Biochemist: The target is a phospholipase from Actinomycetes: MAADGRARPRTHTGASVVSLPETRALHLDPEHALGPATAFVRDSTEFAHLHGPFDGSLHLLLPEREAAEAVARGWGEFHPLVVEGRCPPTLIMVYGPRDGGELETVWELVRRSHAFASGQIL

The starting minibinder is: MKKLYELLEKYIEARIKEEEGNSEEAKKLYEEVDKEIEEVFSETSPKEIQEAIFDLLEEVLKV

Computed backbone of the complex, before any changes:
């Protein structure tokens, strides 16, 4: 009963598949990227990236209902590609936190995105 | 910026202690964070805060 793939899903940093080269992104190792294709960017294992040079928004993917809820509650916006119908409605841009309560929410969204990508939630 | 990273590292440690079931230690760390977070965040743009969060996520989420 060694640790299963959920104990500490393996993640590494790399360039974003879809953004500018200086954009930092989080990827899962392929054997740990157990979530559906909608949890990732364009056939990759990228599940989050920081849009740092431009506005500092955190782009991440969540289950469709959770993404819609986060947007509805004002935590972020659907990515323009989602609005244009070019990406699944799992990709959102999360605003940077301004206080401790917002920090807690942003942290939870990131943890949920990671869980989604690693196959721990639907 | 140094204050920001120290604050966020403490926040992350509190989250980890909470996940480990160390509620008492987590509570102490959250209280320390709560004392400083308003001032530190008021000195820092949301962009800079987001960048610091991302830097620390790379560290925390590594295998």
């Amino acid at each position: 009963m060694a640790a299963d793939g959920r104990a500490r899903p393996r993640t590494h940093t790399g360039a974003s598949v879809v953004s500018l080269p200086e954009t930092r992104a989080l990827h899962l190792d392929p054997e740990h990227a157990l979530g559906p294709a909608t949890a990732f960017v364009r056939d990759s294992t990228e599940f989050a990236h920081l849009h740092g040079p431009f506005d500092g928004s955190l782009h991440l993917l969540l289950p469709e209902r959770e993404a819609a809820e986060a947007v509805a509650r004002g935590w972020g916006e659907f990515h323009p590609l989602v609005v244009e119908g070019r990406c699944p409605p799992t990709l959102i841009m999360v605003y940077g936190p301004r206080d401790g309560g917002e920090l807690e929410t942003v942290w939870e969204l990131v943890r949920r995105s990671h869980a989604f990508a690693s196959g721990q939630i639907l | 910026m140094k204050k920001l990273y120290e604050l966020l590292e403490k926040y992350i440690e509190a989250r980890i202690k909470e996940e480990e079931g160390n509620s008492e230690e987590a509570k102490k760390l959250y209280e320390e964070v709560d004392k400083e977070i308003e001032e530190v965040f008021s000195e820092t743009s949301p962009k800079e805060i987001q960048e610091a969060i991302f830097d620390l996520l790379e560290e925390v989420l590594k295998v």

Structural biologist: Every structure here, and every rise, fall or tie in binding, is computed rather than measured.

Biochemist: What comes of the first trial, with phenylalanine in place of the binder's Glu19 and methionine in place of its Phe54?

Structural biologist: Predicted affinity falls. Glu19, on helix 1, formed a salt bridge with target Arg111, while Phe54, on helix 3, nestled among target Leu26, Leu50 and Leu58. Methionine may fill that hydrophobic patch less well, but the new complex is too uncertain to tell.

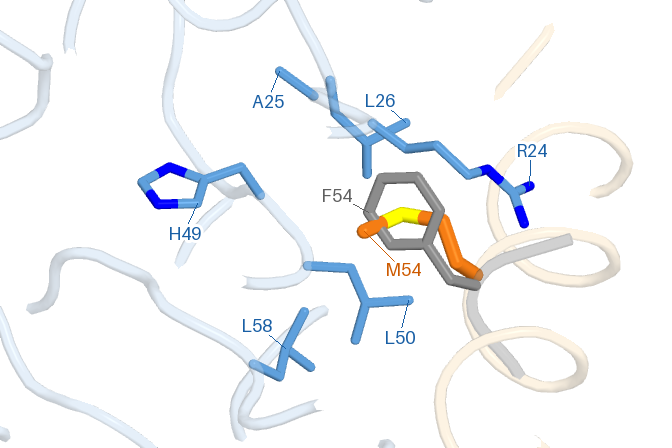
Methionine (orange) in place of Phe54 (gray), with target Leu26, Leu50 and Leu58 (blue). The close-ups each come from a single predicted structure, whose polar contacts are dashed; a bond that most other predictions lack is treated as absent in the text.

Biochemist: And arginine in place of Glu19, tyrosine in place of Phe41 and isoleucine in place of Lys62?

Structural biologist: Computed binding goes down sharply, leaving no dependable structure. Arginine could repel target Arg111, and tyrosine could crowd target Arg98 and Asp99, where Phe41 of helix 2 rested. Lys62 only grazed the target.

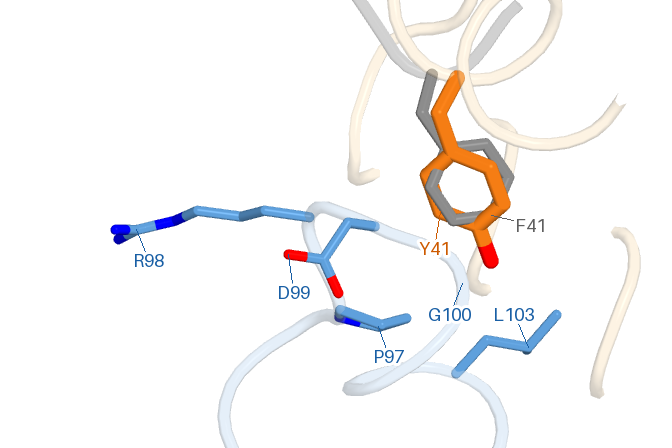
Tyrosine in place of Phe41, with target Arg98 and Asp99.

Biochemist: What about tryptophan in place of Phe41, methionine in place of Glu51 and tyrosine in place of Glu58?

Structural biologist: Predicted affinity drops. On helix 3, Glu51 touched target Leu50, and Glu58 made a salt bridge to target Arg24 that tyrosine cannot reproduce. The new contacts are unresolved, and the starting design remains the reference.

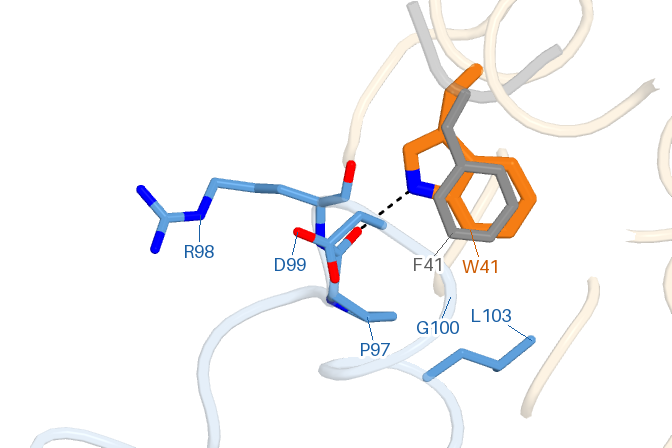
Tryptophan in place of Phe41, with target Arg98, Asp99 and Leu103.

Biochemist: Lysine in place of Arg15, with alanine in place of Lys47?

Structural biologist: Computed binding goes up, making this the reference. On helix 1, Lys15 still lies against target Trp107, but the salt bridge moves from target Glu108 to Glu104. Ala47, early in helix 3, gives up a hydrogen bond to target Gly52, while binder Tyr11 gains one to Glu104. Helix 1 may be better seated.

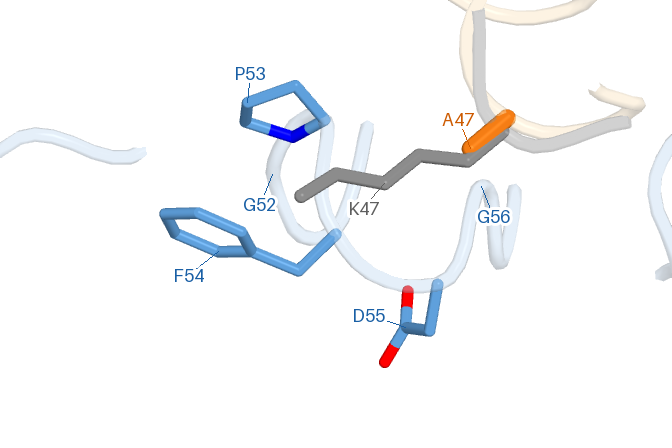
Alanine in place of Lys47, with target Gly52 through Gly56.

Biochemist: How about alanine in place of Ser42, phenylalanine in place of Leu61 and asparagine in place of Lys62?

Structural biologist: Predicted affinity is about level, so the reference stands. At the end of helix 3, Phe61 adds contact with target Leu26 and Val110, and Asn62 hydrogen-bonds to target Thr11, without evident benefit. Position 42 stays off the interface.

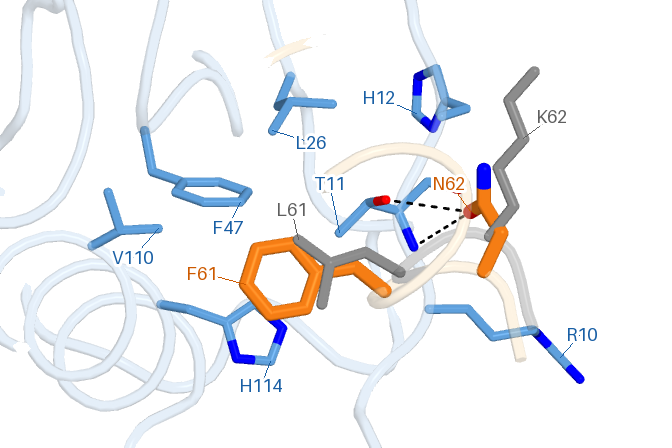
Phenylalanine in place of Leu61 and asparagine in place of Lys62, with target Thr11 and His114.

Biochemist: Alanine in place of Lys15, leucine in place of Glu51 and phenylalanine in place of Glu58?

Structural biologist: There is a large fall in predicted affinity. The binder cannot be placed reliably, but these nonpolar side chains could not keep the salt bridges from Lys15 to target Glu104 and from Glu58 to target Arg24.

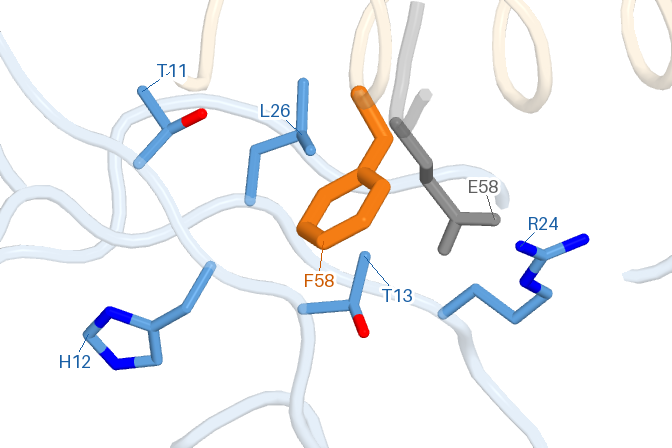
Phenylalanine in place of Glu58, with target Thr13 and Arg24.

Biochemist: What follows from arginine in place of Tyr30 and glutamine in place of Phe54?

Structural biologist: Computed binding goes far down, and the geometry is uncertain. Tyr30, on helix 2, only brushed target Glu104, so I suspect the polar glutamine, a poor match for the target leucines that surrounded Phe54.

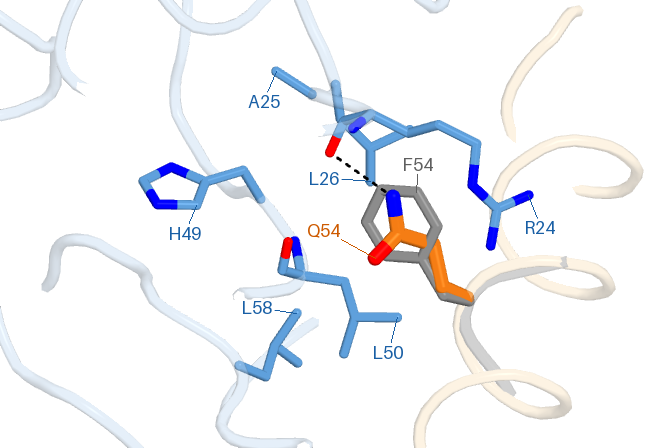
Glutamine in place of Phe54, with target Leu26, Leu50 and Leu58.

Biochemist: Phenylalanine in place of Tyr11 and leucine in place of Ile16, both on helix 1?

Structural biologist: Predicted affinity rises, and both join the reference. Phe11 loses the hydrogen bond to target Glu104 but keeps a ring against target Leu103 and Trp107, suggesting the hydroxyl is dispensable. Position 16, previously out of contact, now skims target Arg111.

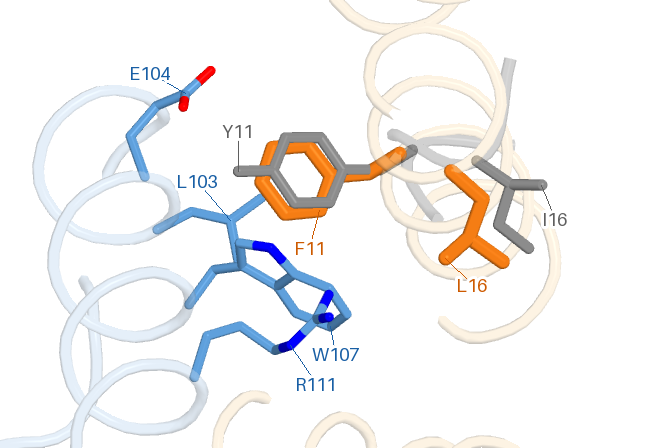
Phenylalanine in place of Tyr11 and leucine in place of Ile16, with target Leu103, Trp107 and Arg111.

Biochemist: And phenylalanine in place of Leu7, alanine in place of Val60 and asparagine in place of Lys62?

Structural biologist: Computed binding goes up, so all three are kept. None of the old residues had a lasting contact. Now Phe7 meets target Leu103, Ala60 meets target Trp107, and Asn62 hydrogen-bonds to the backbone of target Thr11. Binder Leu16 and Glu19 also reach Trp107, perhaps because the smaller alanine allows a closer fit.

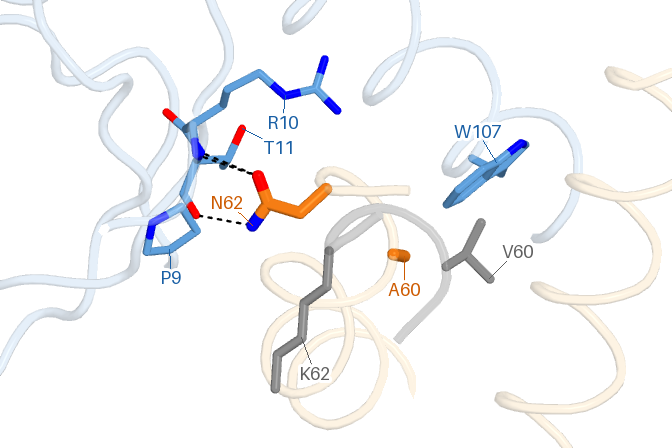
Asparagine in place of Lys62 and alanine in place of Val60, with target Thr11 and Trp107.

Biochemist: Valine in place of Phe11, leucine in place of Ala47 and methionine in place of Ala60?

Structural biologist: Predicted affinity falls steeply. Leu47 touches target Gly56 and Met60 stays on target Trp107, but Val11 retains only target Leu103, and binder Lys15 loses its salt bridge. Removing the ring may loosen helix 1.

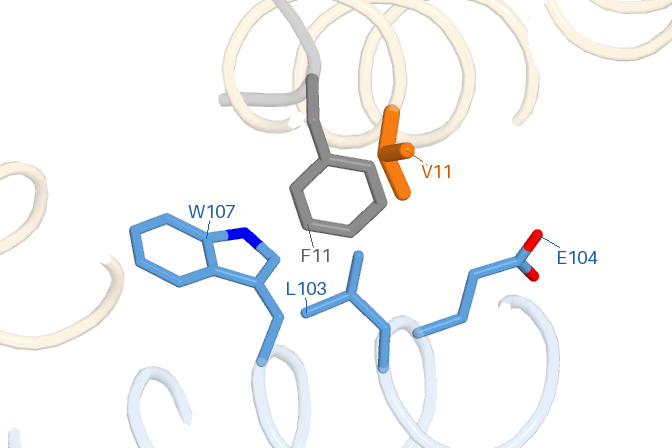
Valine in place of Phe11, with target Leu103, Glu104 and Trp107.

Biochemist: What about tryptophan in place of Phe7 and serine in place of Phe11?

Structural biologist: Again computed binding goes down heavily. Trp7 holds on to target Leu103, but Ser11 no longer engages the target, and binder Leu16 and Glu19 let go of target Trp107. This too suggests that position 11 needs its ring.

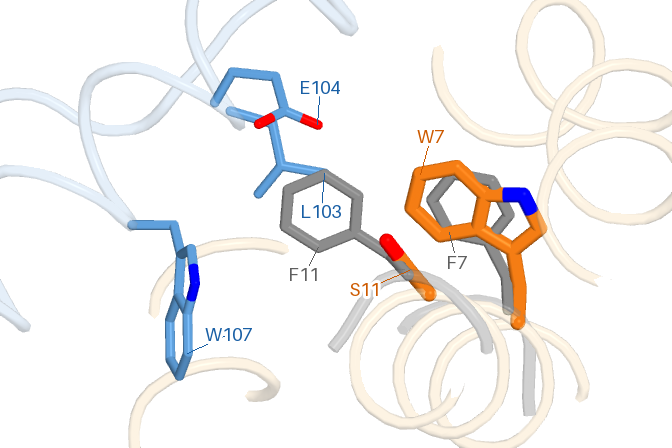
Serine in place of Phe11 and tryptophan in place of Phe7, with target Leu103 and Trp107.

Biochemist: Glutamate in place of Leu16, with leucine in place of Pro46?

Structural biologist: That brings a steep fall in predicted affinity. Glu16 loses the contact with target Trp107, and Leu46 keeps target Gly96 and Arg98 but loses Pro97. A charge may suit the tryptophan poorly, and proline's rigidity may help set the start of helix 3.

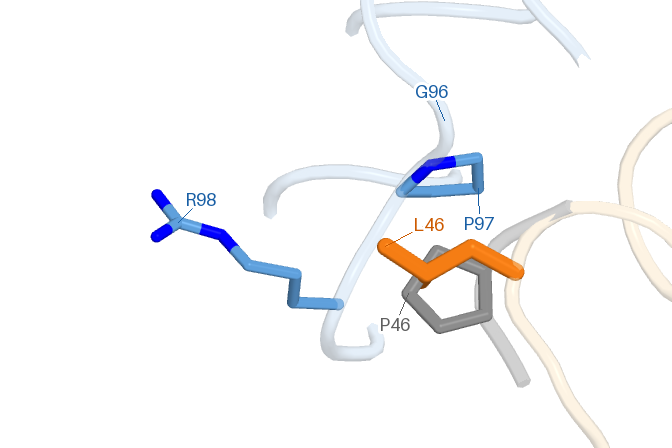
Leucine in place of Pro46, with target Gly96, Pro97 and Arg98.

Biochemist: How does the trial with tyrosine in place of Ile12 and asparagine in place of Glu58 fare?

Structural biologist: Computed binding goes down. Asn58 trades hydrogen bonds with target Thr13 for ones with Thr11 and His12. Tyr12 still touches target Trp107, but binder Leu16 and Glu19 lose it, possibly displaced by the bulkier ring.

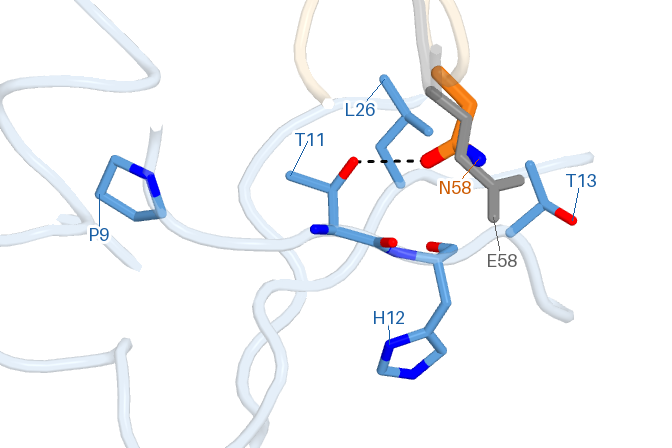
Asparagine in place of Glu58, with target Thr11, His12 and Thr13.

Biochemist: Methionine in place of Glu36 and phenylalanine in place of Ile53?

Structural biologist: Predicted affinity rises, giving a new reference. On helix 3, Ile53 touched only target Leu103, whereas phenylalanine also reaches Val106 and Trp107. That wider hydrophobic coverage is the likelier cause, since position 36, on helix 2, stays clear of the target.

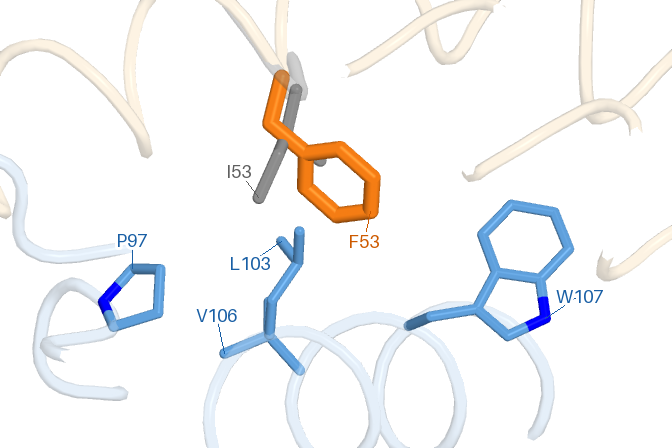
Phenylalanine in place of Ile53, with target Leu103, Val106 and Trp107.

Biochemist: And lysine in place of Glu20, lysine in place of Ser42 and valine in place of Ile49?

Structural biologist: Computed binding hardly moves, and none is kept. Positions 20 and 42 remain outside the interface, and valine leans on target Pro97 as isoleucine did.

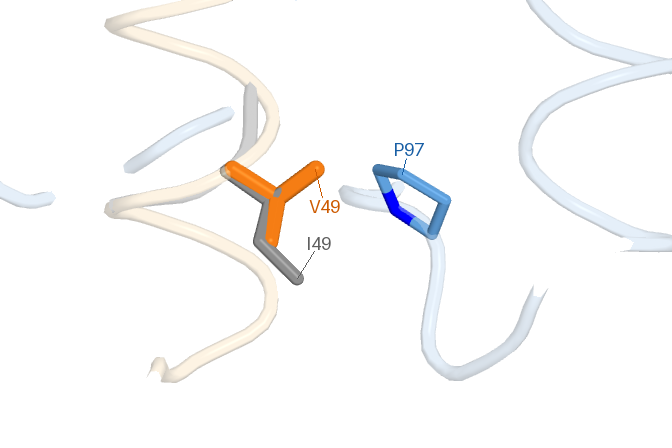
Valine in place of Ile49, with target Pro97.

Biochemist: Histidine in place of Phe41, tryptophan in place of Phe53 and tyrosine in place of Glu58?

Structural biologist: Predicted affinity falls a long way. His41 adds backbone hydrogen bonds along the target's Arg98 loop and Trp53 keeps the same partners, but Tyr58 loses the hydrogen bonds to target Thr13. New polar contacts need not repay the cost of shedding water, though any of these substitutions could be responsible.

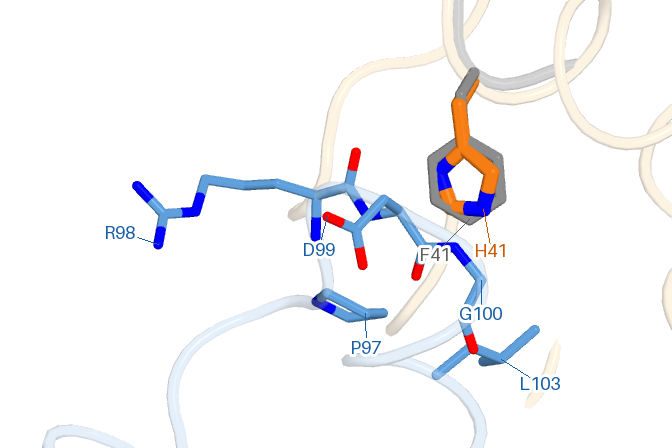
Histidine in place of Phe41, with target Arg98, Asp99 and Gly100.

Biochemist: What of serine in place of Met1, lysine in place of Ser42 and glutamine in place of Val63?

Structural biologist: Computed binding goes up, and the reference takes all three. Val63 had grazed target Arg10, and none of the new residues holds a contact. Binder Phe41 picks up target Pro97, but the contacts don't really explain the gain.

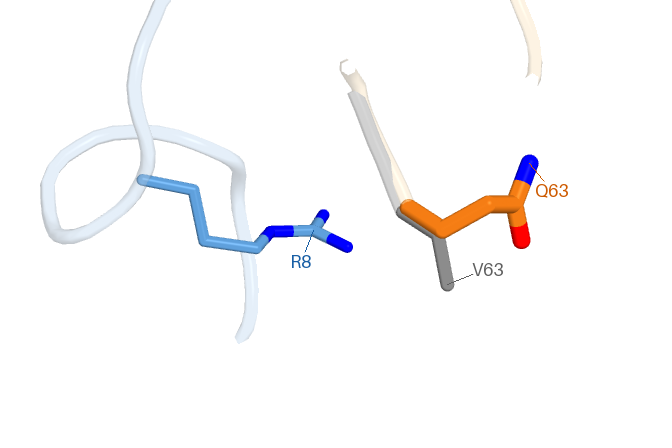
Glutamine in place of Val63, with target Arg8.

Biochemist: Phenylalanine in place of Leu8, valine in place of Leu57 and tyrosine in place of Asn62?

Structural biologist: Predicted affinity drops sharply. Phe8 still meets target Leu103, but the shorter Val57 loses target Leu26 and Val110, and Tyr62 loses the hydrogen bond to target Thr11. Both losses may loosen helix 3.

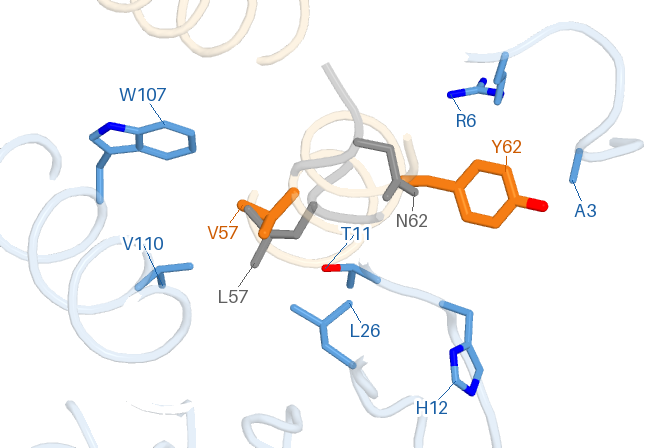
Tyrosine in place of Asn62 and valine in place of Leu57, with target Thr11, Leu26 and Val110.

Biochemist: Which design comes out best?

Structural biologist: The reference that gained Ser1, Lys42 and Gln63, with predicted binding far above the start: SKKLYEFLEKFIEAKLKEEEGNSEEAKKLYEEVDKMIEEVFKETSPAEIQEAFFDLLEEALNQ

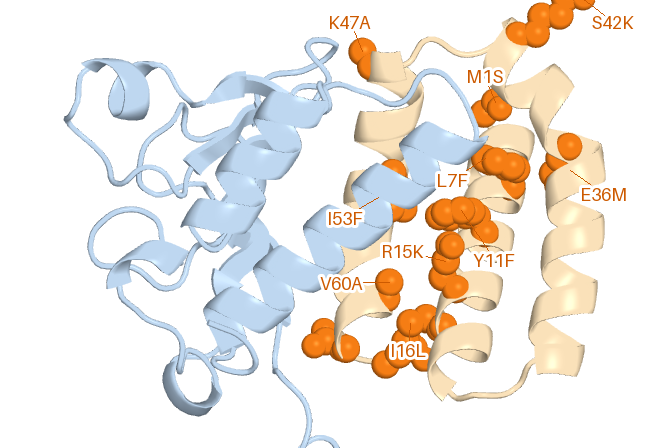
The final complex, with the target pale blue, the binder pale orange and side chains that differ from the start as orange spheres.

Biochemist: So what does this target want from a binder?

Structural biologist: The predictions favor hydrophobic cover for target Leu103 and Trp107: rings at binder positions 7, 11 and 53, aliphatic side chains at 8, 12, 16 and 57, and a small Ala60. Alongside, binder Lys15 and Glu19 pair with target Glu104 and Arg111.

They also favor binder Phe54 among the target leucines, Phe41 and Pro46 against the target's Pro97 loop, and Glu58 and Asn62 hydrogen-bonding to target Thr13 and Thr11. Binder Gln50, never varied, bonds to the target backbone.

They disfavor shrinking 11 or 57, removing the ring at 54, charging 16, and replacing Phe41 or Glu58. Because substitutions always came in groups, each of these preferences is an inference.